Engineer: The target is an antibiotic biosynthesis monooxygenase family protein from Marinobacterium, possibly one domain of it. The binder is an antibody Fv facing a mostly helical site, and each chain is numbered sequentially.

Target: MYARHLTFRSTPDNRPEIEAFAGEVYAFFQTLDGFVSVVFGVSEDETEYGSFSLWDTREAAENAGRRAGEEIATRHKRVMMTKAEVKYFEAFSPAQLNRRD

Starting Fv: VH: DVQLQESGPSLVKPSQTLSLTCSVTGDSSSLPIWSWIRKFPGNRLEYMGYVVGDKPSFYNPSLKSRISITRDTSKNQYYLDLNSVTTEDTATYYCANFNSEYWGQGTLVTVSA VL: DIVLTQSPATLSVTPGNSVSLSCRASQSVRGLLHWYQQKSHESPRLLIKYASKLESGIPSRFRGRGRGTRFRLSINSVETEDFGMYFCQQLFGQLRTFGGGTKLEIK

Predicted complex (target, then binder):
């Protein structure tokens, strides 16, 4: 399993639109093969926003990022005030979590 | 720069299936989520559901057993099918994007014997 | 379901006066609320998005305020073209419910 971490900067005034944007991304991710879960977050001062999504494979995570970028993010580029920083992580679980591969 | 237009019959008999098409034109390729909304006589608006890609994504629970929303990406069209209609389904039907920023012109469908 | 209650149901006003329309949500929708105007035989027209952002092309006499469960649409110096129906819609839930509407009519 692979995780995709995306962050960008914005403003507190943009938060409602960024929350609506996240709703679009979540609805879209649920239709993609290999989607497991996602969490969206914002920094305490509301200037940094991001997501941490979990996928069956790296290829699924990369495809999701490309498609969300092309199909959703282009309508919200005004609120993405910095280039999105994207990192990929191979997911692992300590034995205590009993996680399946 | 996005235009939506509903099309389909204006009159449907009780117990039949109401079938509508939404045609999307203009710069619409980045909008993956489309919805149907209806307005009853008396000015009550009801959100019916939405589709993402070619998979059903959400239906209003009050309609769940009767509604289907589907997409044909090759034609830039979205479809509403509402089964087993009654006179209470008489309404103006609108297609719209997910956040309801763009609306079609609406089409009045009357359900009558 | 998230219920939006709009009040008053009808608001009679003389052109030139100012009005305020209410939308109350049964639970917090944070800032995820839109306001629409609908005139007879027209589709809804987006006025205010995300509680307070004026949509492009909408006159500045329209102003939205609120967060959480209580929202208001203000119209300063109502003009004759402003008469019609006004709806709120929440975008927080999957079921994106509408308020029952407020009819703005000439007094």
């Amino acid at each position: 399993m692979y995780a995709r971490h995306l962050t960008f900067r914005s403003t507190p005034d943009n938060r409602p639109e960024i929350e609506a944007f996240a709703g679009e991304v979540y609805a879209f991710f649920q239709t993609l093969d290999g989607f497991v879960s996602v969490v969206f977050g914002v920094s305490e001062d509301e200037t940094e926003y991001g997501s941490f999504s979990l996928w069956d494979t790296r290829e699924a995570a990369e495809n999701a990022g490309r498609r969300a970028g092309e199909e959703i993010a282009t309508r919200h580029k005004r609120v993405m005030m910095t280039k999105a920083e994207v990192k990929y992580f191979e997911a692992f679980s300590p034995a205590q979590l009993n996680r399946r591969d | 720069d996005v235009q939506l237009q509903e099309s389909g019959p204006s009159l449907v008999k009780p117990s039949q299936t109401l079938s509508l098409t939404c045609s999307v034109t203009g710069d619409s390729s980045s909008l993956p989520i489309w919805s149907w909304i209806r307005k009853f006589p008396g000015n009550r608006l009801e959100y019916m559901g939405y589709v993402v890609g070619d998979k059903p994504s959400f239906y209003n629970p009050s309609l769940k057993s009767r509604i289907s929303i589907t997409r044909d990406t090759s034609k830039n069209q979205y479809y509403l099918d509402l089964n087993s209609v009654t006179t209470e389904d008489t309404a103006t039907y609108y297609c719209a994007n997910f956040n309801s920023e763009y609306w079609g012109q609406g089409t009045l469908v009357t359900v009558s014997a | 379901d998230i219920v939006l209650t709009q009040s008053p149901a009808t608001l009679s006003v003389t052109p030139g006066n100012s009005v305020s329309l209410s939308c109350r949500a049964s639970q917090s929708v944070r800032g995820l609320l839109h306001w629409y105007q609908q005139k007879s035989h027209e589709s809804p027209r987006l006025l205010i998005k995300y509680a307070s952002k004026l949509e492009s092309g909408i006159p500045s006499r329209f102003r939205g305020r609120g967060r959480g469960t209580r929202f208001r649409l203000s119209i300063n110096s109502v003009e004759t073209e402003d008469f019609g129906m006004y709806f709120c819609q929440q975008l927080f839930g999957q079921l994106r419910t509408f308020g029952g509407g407020t009819k703005l009519e000439i007094k």

Analyst: The VL loops cover target P16, E17, E19 and A20, while VH meets E24, A27, F28, T31, E71, I72 and R75. Every structure and binding effect here is a prediction, not an experimental finding.

Engineer: What would you expect from VH S30Q with VL Y50F?

Analyst: Expect stronger binding, probably. In CDR-H1, serine rests against target E71 and R75, whereas glutamine only grazes E71. In CDR-L2, phenylalanine keeps tyrosine's contacts with target P16, E17 and A20. The contacts don't explain the gain, but both mutations enter the parent sequence.

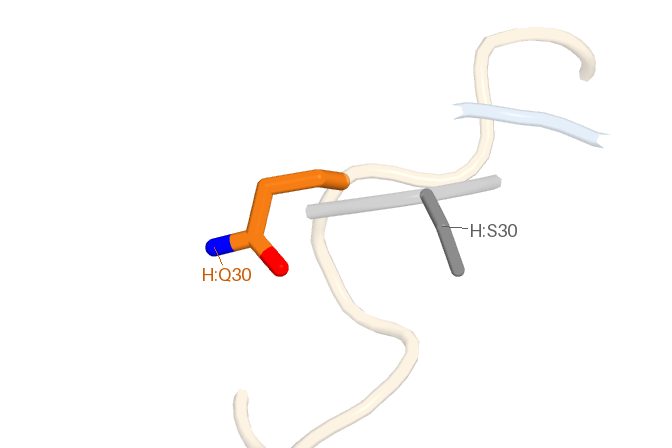
VH S30Q, with the old side chain in gray overlaid on the new pose in orange; target residues, blue in other close-ups, are too distant to appear. Dashes in these pictures mark polar contacts in a single prediction; the text goes by what most predictions agree on, which may be fewer bonds.

Engineer: How does VH S28N with VL G31A look?

Analyst: Very poor; predicted binding deteriorates sharply, with no reliable pose. In the parent sequence, VH S28 hydrogen-bonds to target R75, and VL G31 in CDR-L1 brushes P16. Either mutation might disturb its loop's fit.

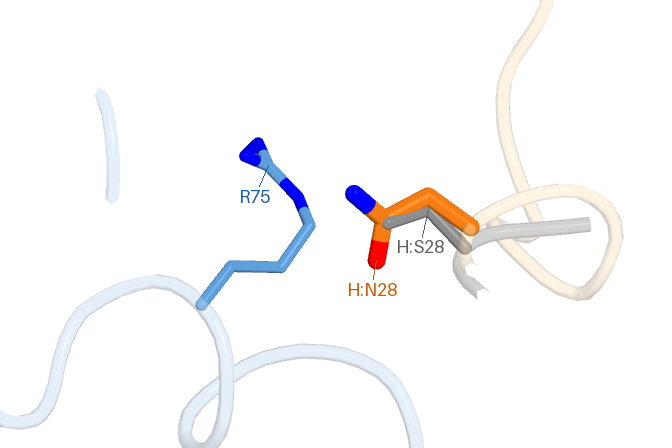
VH S28N beside target R75.

Engineer: I'm thinking about VL R30G with VL F50T. Worth it?

Analyst: Probably not; binding is predicted to fall steeply, and the Fv's placement is uncertain. Glycine cannot make arginine's salt bridge to target E19, and threonine offers much less surface than the ring covering P16, E17 and A20.

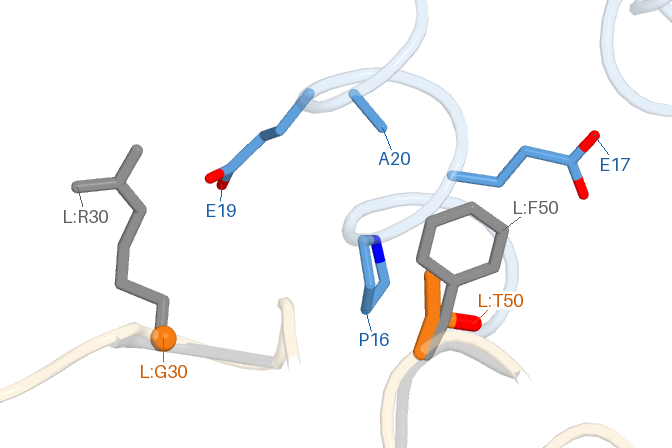
VL R30G and F50T, overlaid on the parent pose, with target P16, E17, E19 and A20.

Engineer: What verdict would you give VH F98I with VL K53I?

Analyst: Unfavourable; modelled binding drops far, leaving no trustworthy pose. VH F98 in CDR-H3 lies against target E24, and VL K53 hydrogen-bonds to N14 in the parent sequence. Isoleucine supplies neither a flat ring nor a side-chain donor, so either loss could matter.

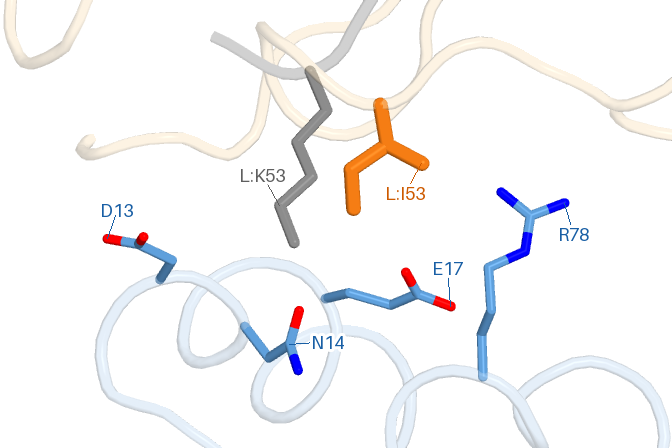
VL K53I with target D13, N14, E17 and R78.

Engineer: Does VH F98Y with VL L32M leave binding intact?

Analyst: No, it badly impairs predicted binding, and the new contacts are unresolved. Tyrosine adds a hydroxyl to the ring beside target E24. Flexible methionine replaces the CDR-L1 leucine seated on target P16, E19 and A20. Both changes are conservative, and their effects can't be separated.

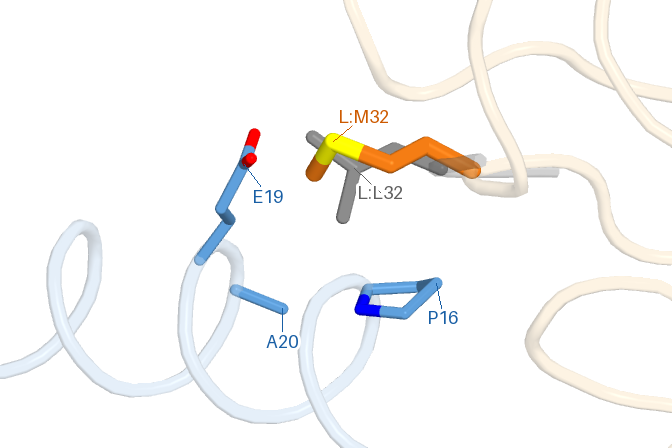
VL L32M with target P16, E19 and A20.

Engineer: What would you expect from VH F98H with VL F50M?

Analyst: Expect much weaker binding, with no dependable pose. Histidine makes the ring facing target E24 smaller and more polar, while methionine removes the ring over P16, E17 and A20. Broad nonpolar faces may suit these spots better.

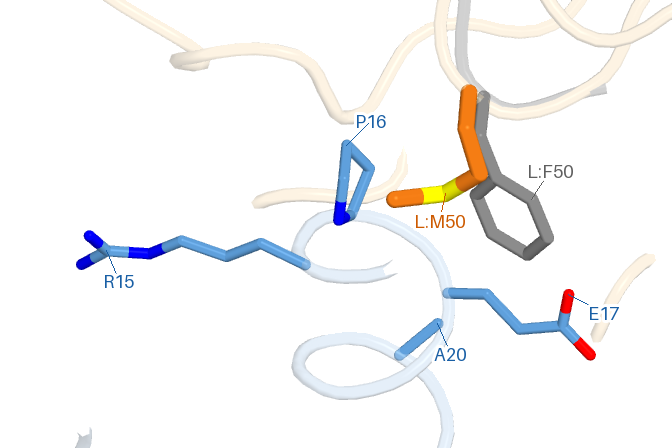
VL F50M, overlaid on the parent pose, with target R15, P16, E17 and A20.

Engineer: How does VH P32N with VL L32A look?

Analyst: Very poor; computed binding falls steeply and the docking is unclear. Polar asparagine replaces a proline lying against target F28, E71 and I72, and alanine trims the leucine on P16, E19 and A20. Both chains plausibly lose hydrophobic packing.

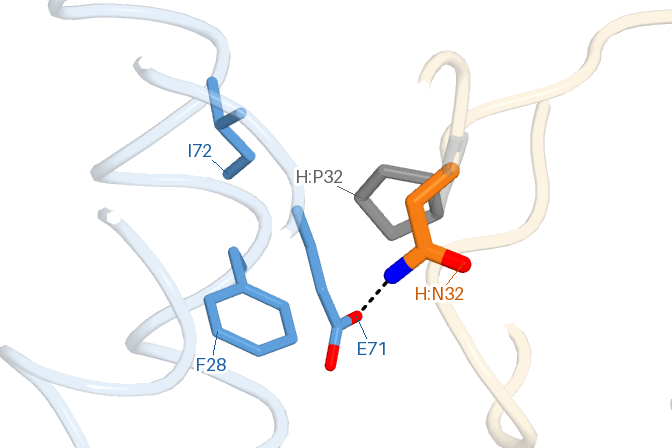
VH P32N with target F28, E71 and I72.

Engineer: Is VH P32R with VL L32M worth it?

Analyst: Probably not; binding is predicted to fall. Arginine keeps target F28 and forms a salt bridge with E71, but loses I72 and approaches positively charged R67. VH V52 also loses target F28, while methionine retains leucine's contacts. The salt bridge may not repay the lost packing and added repulsion.

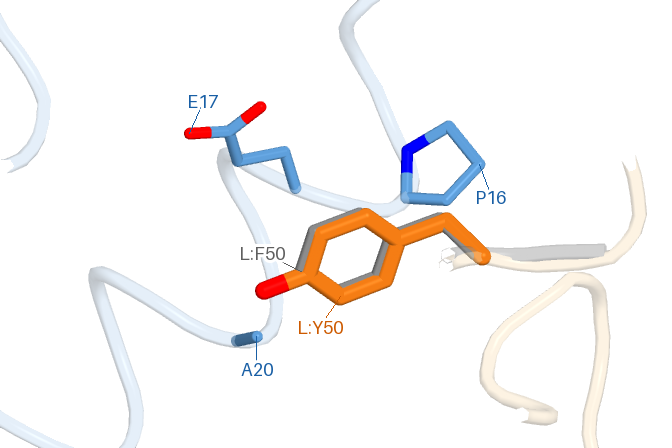
VL F50Y with target P16, E17 and A20.

Engineer: And your verdict on VH N99V with VL F50Y, the variant that precedes that arginine pair and shares its parent sequence?

Analyst: Unfavourable; predicted binding goes far down, without a credible pose. Valine's side chain cannot reproduce the hydrogen bond from VH N99 to target E24. Tyrosine restores the starting ring over target P16, E17 and A20, which makes valine the likelier cause, though it isn't isolated. Neither this variant nor the VH P32R pair is kept.

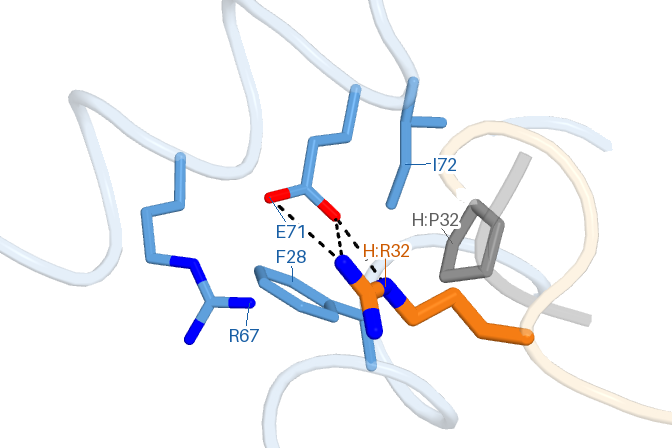
VH P32R with target F28, R67, E71 and I72.

Engineer: Does VH P32L with VH S57G leave binding intact?

Analyst: Yes, and it improves predicted binding, so both join the parent sequence. Leucine gives up proline's contact with target E71 but holds F28 and I72, hydrophobic partners that plausibly suit it. VH position 57, in CDR-H2, has no steady target contact either way, though glycine could act through loop shape.

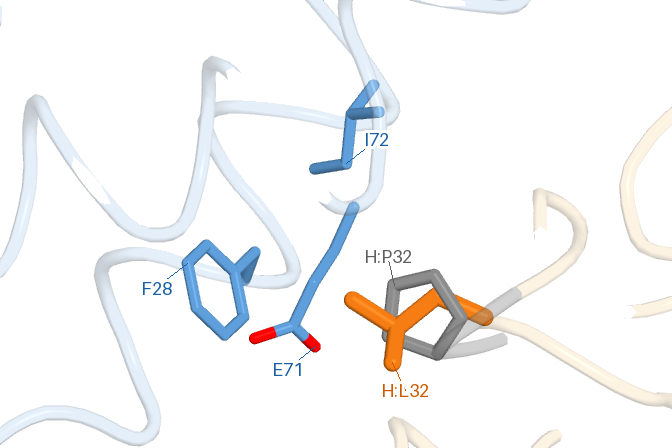
VH P32L with target F28, E71 and I72.

Engineer: What would you expect from VH F98S with VL L32V?

Analyst: Expect much weaker binding. Where phenylalanine presses on target E24, serine merely skims E24 and R75. Valine keeps target A20 but loses P16 and E19. VL K53 gains a hydrogen bond to target N14, apparently too little to offset the shorter side chains.

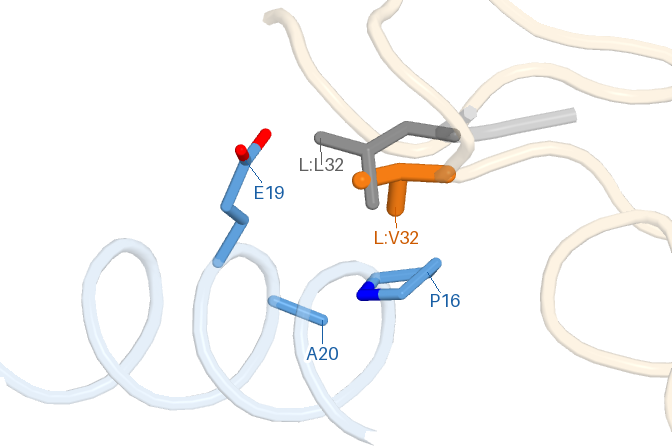
VL L32V with target P16, E19 and A20.

Engineer: How does VH L31R with VH P56R look?

Analyst: Promising: predicted binding improves, and both enter the parent sequence. VH R31 lies against target R75 as leucine does, despite their like charges, and either residue at VH 56 only grazes target T31. Elsewhere, VH S29, L32 and F98 gain contacts with target R75, E71 and G23, respectively. VH Q30 loses its packing against target R75, VH E101 its salt bridge to R75, and VH N99 its hydrogen bond to E24. The shifted packing may help, but no single contact explains the gain.

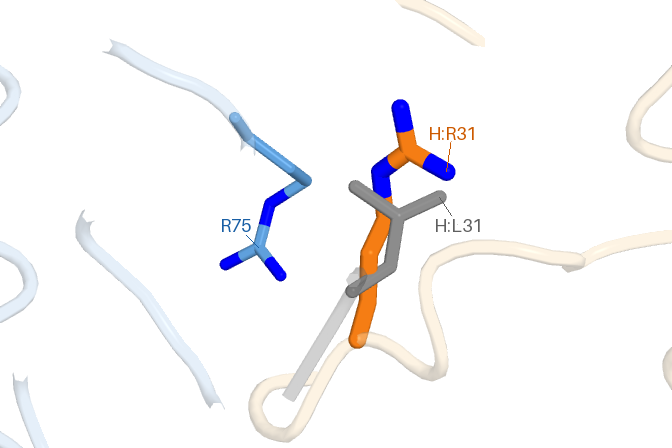
VH L31R beside target R75.

Engineer: I'm thinking about VL L32R with VL F50W. Worth it?

Analyst: Probably not; a large loss is predicted, and no pose is convincing. The existing leucine and phenylalanine share target P16 and A20. A long charged side chain and a bigger ring may overcrowd that small nonpolar patch.

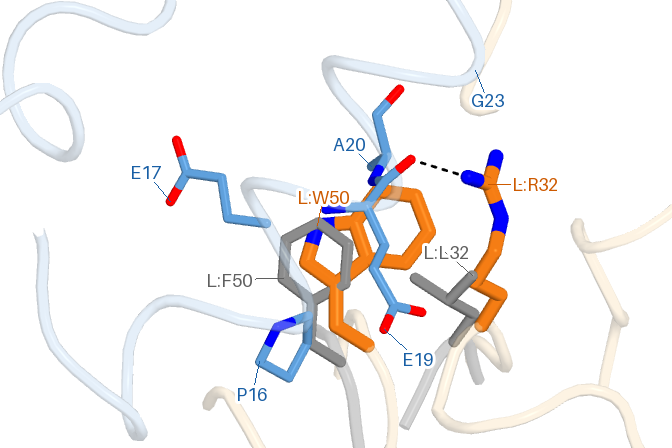
VL L32R and F50W with target P16, E17, E19, A20 and G23.

Engineer: What verdict would you give VH K55R with VL F50V?

Analyst: Unfavourable; modelled binding drops heavily. In CDR-H2, arginine keeps lysine's contact with target T31, adding a hydrogen bond to its backbone and a salt bridge to D33. Valine holds target P16 and E17 but loses A20. VH V52 also loses target A27, and VL L32 loses P16. The lost packing seems to outweigh the new polar contacts.

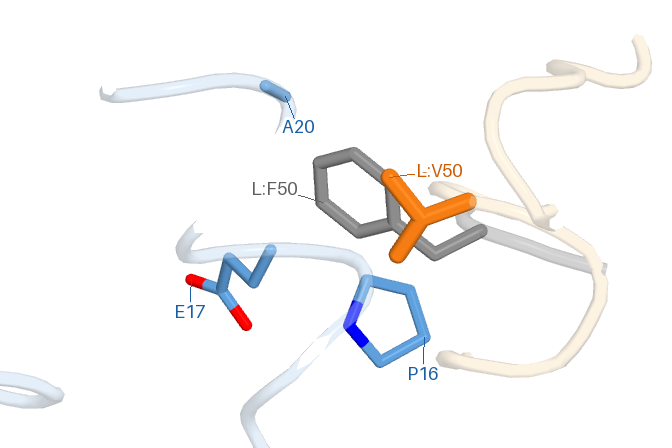
VL F50V with target P16, E17 and A20.

Engineer: Does VL R30I with VL G31N leave binding intact?

Analyst: No, predicted binding suffers severely, and the Fv can't be placed reliably. Isoleucine removes a positive charge near target R15, but also the means to pair with E19. Asparagine replaces the glycine skimming target P16 and might strain the loop.

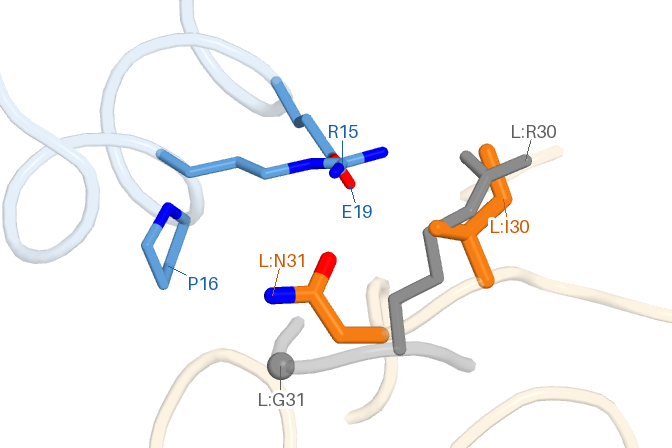
VL R30I and G31N with target R15, P16 and E19.

Engineer: What would you expect from VL G31S with VL F50Y?

Analyst: Expect roughly unchanged binding, so the parent sequence stays. Serine meets target P16 more fully than glycine, and tyrosine keeps phenylalanine's contacts. VL Q94 gains a hydrogen bond to target Q30, while VL K53 loses one to the backbone of D13. These changes may simply balance.

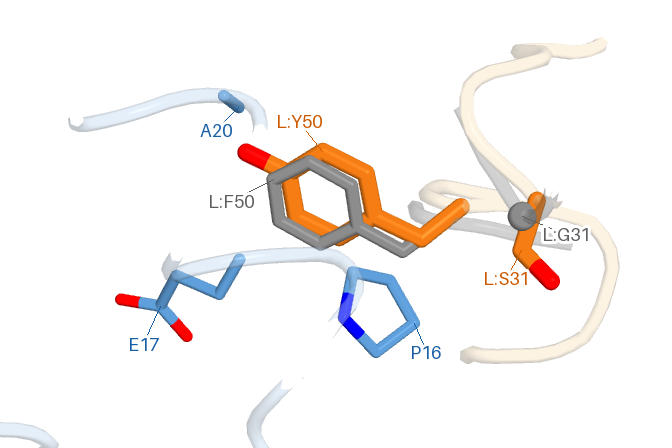
VL G31S and F50Y with target P16, E17 and A20.

Engineer: How does VH R31Y with VL R30I look?

Analyst: Very poor; computed binding deteriorates greatly. Tyrosine still meets target R75, without the like charge, and isoleucine meets E19 without the salt bridge. VH L32 loses target E71 and I72, and VH Q30 replaces S29 against R75. A hydrogen bond from VH N99 to target E24 and a salt bridge from VL K53 to E17 return, but apparently don't compensate.

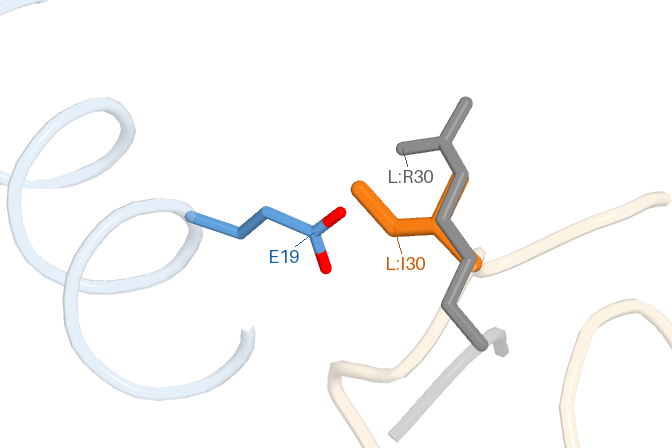
VL R30I beside target E19.

Engineer: Is VL R30K with VL L32I worth it?

Analyst: Probably not; binding is predicted to fall. Lysine touches target E19 but misses arginine's salt bridge, and isoleucine keeps E19 and A20 but loses P16. VH F98 also loses target G23, and VL K53 its hydrogen bond to D13. Reach and shape seem to matter even when charge and hydrophobicity are preserved.

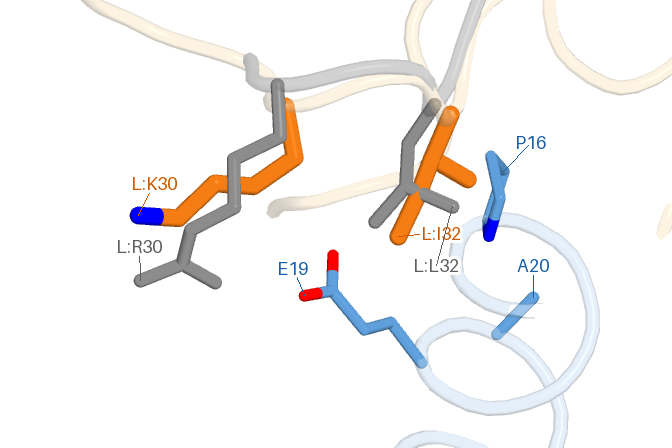
VL R30K and L32I with target P16, E19 and A20.

Engineer: Which design comes out best overall?

Analyst: The one carrying VH S30Q, L31R, P32L, P56R and S57G, plus VL Y50F. It is predicted to bind far better than the start, with a confidently modelled interface.

Final Fv: VH: DVQLQESGPSLVKPSQTLSLTCSVTGDSSQRLIWSWIRKFPGNRLEYMGYVVGDKRGFYNPSLKSRISITRDTSKNQYYLDLNSVTTEDTATYYCANFNSEYWGQGTLVTVSA VL: DIVLTQSPATLSVTPGNSVSLSCRASQSVRGLLHWYQQKSHESPRLLIKFASKLESGIPSRFRGRGRGTRFRLSINSVETEDFGMYFCQQLFGQLRTFGGGTKLEIK

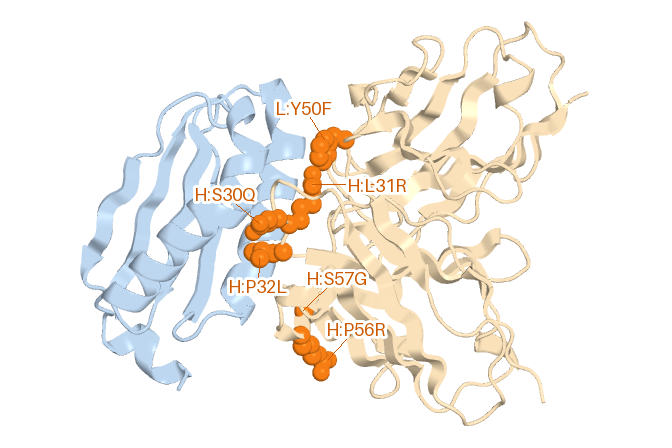
The final complex, with the target pale blue, the binder pale orange and side chains that differ from the start as orange spheres.

Engineer: So what does this target want from a binder?

Analyst: On VL, the predictions favour leucine at 32 and phenylalanine at 50 over target P16 and A20, with tyrosine at 50 tolerated in some combinations. They also favour arginine at VL 30, pairing with target E19.

On VH, they favour hydrophobic leucine at 32 against target F28 and I72, and phenylalanine at 98 over G23 and E24. VH V52 covers target A27, F28 and T31, while VH S29 and R31 lie against R75.

Because the mutations come in pairs, these individual preferences are inferences. The predictions argue against shrinking the central hydrophobic side chains, crowding the patch around target P16 and A20, giving up the E19 salt bridge, or trading packing for extra polar contacts.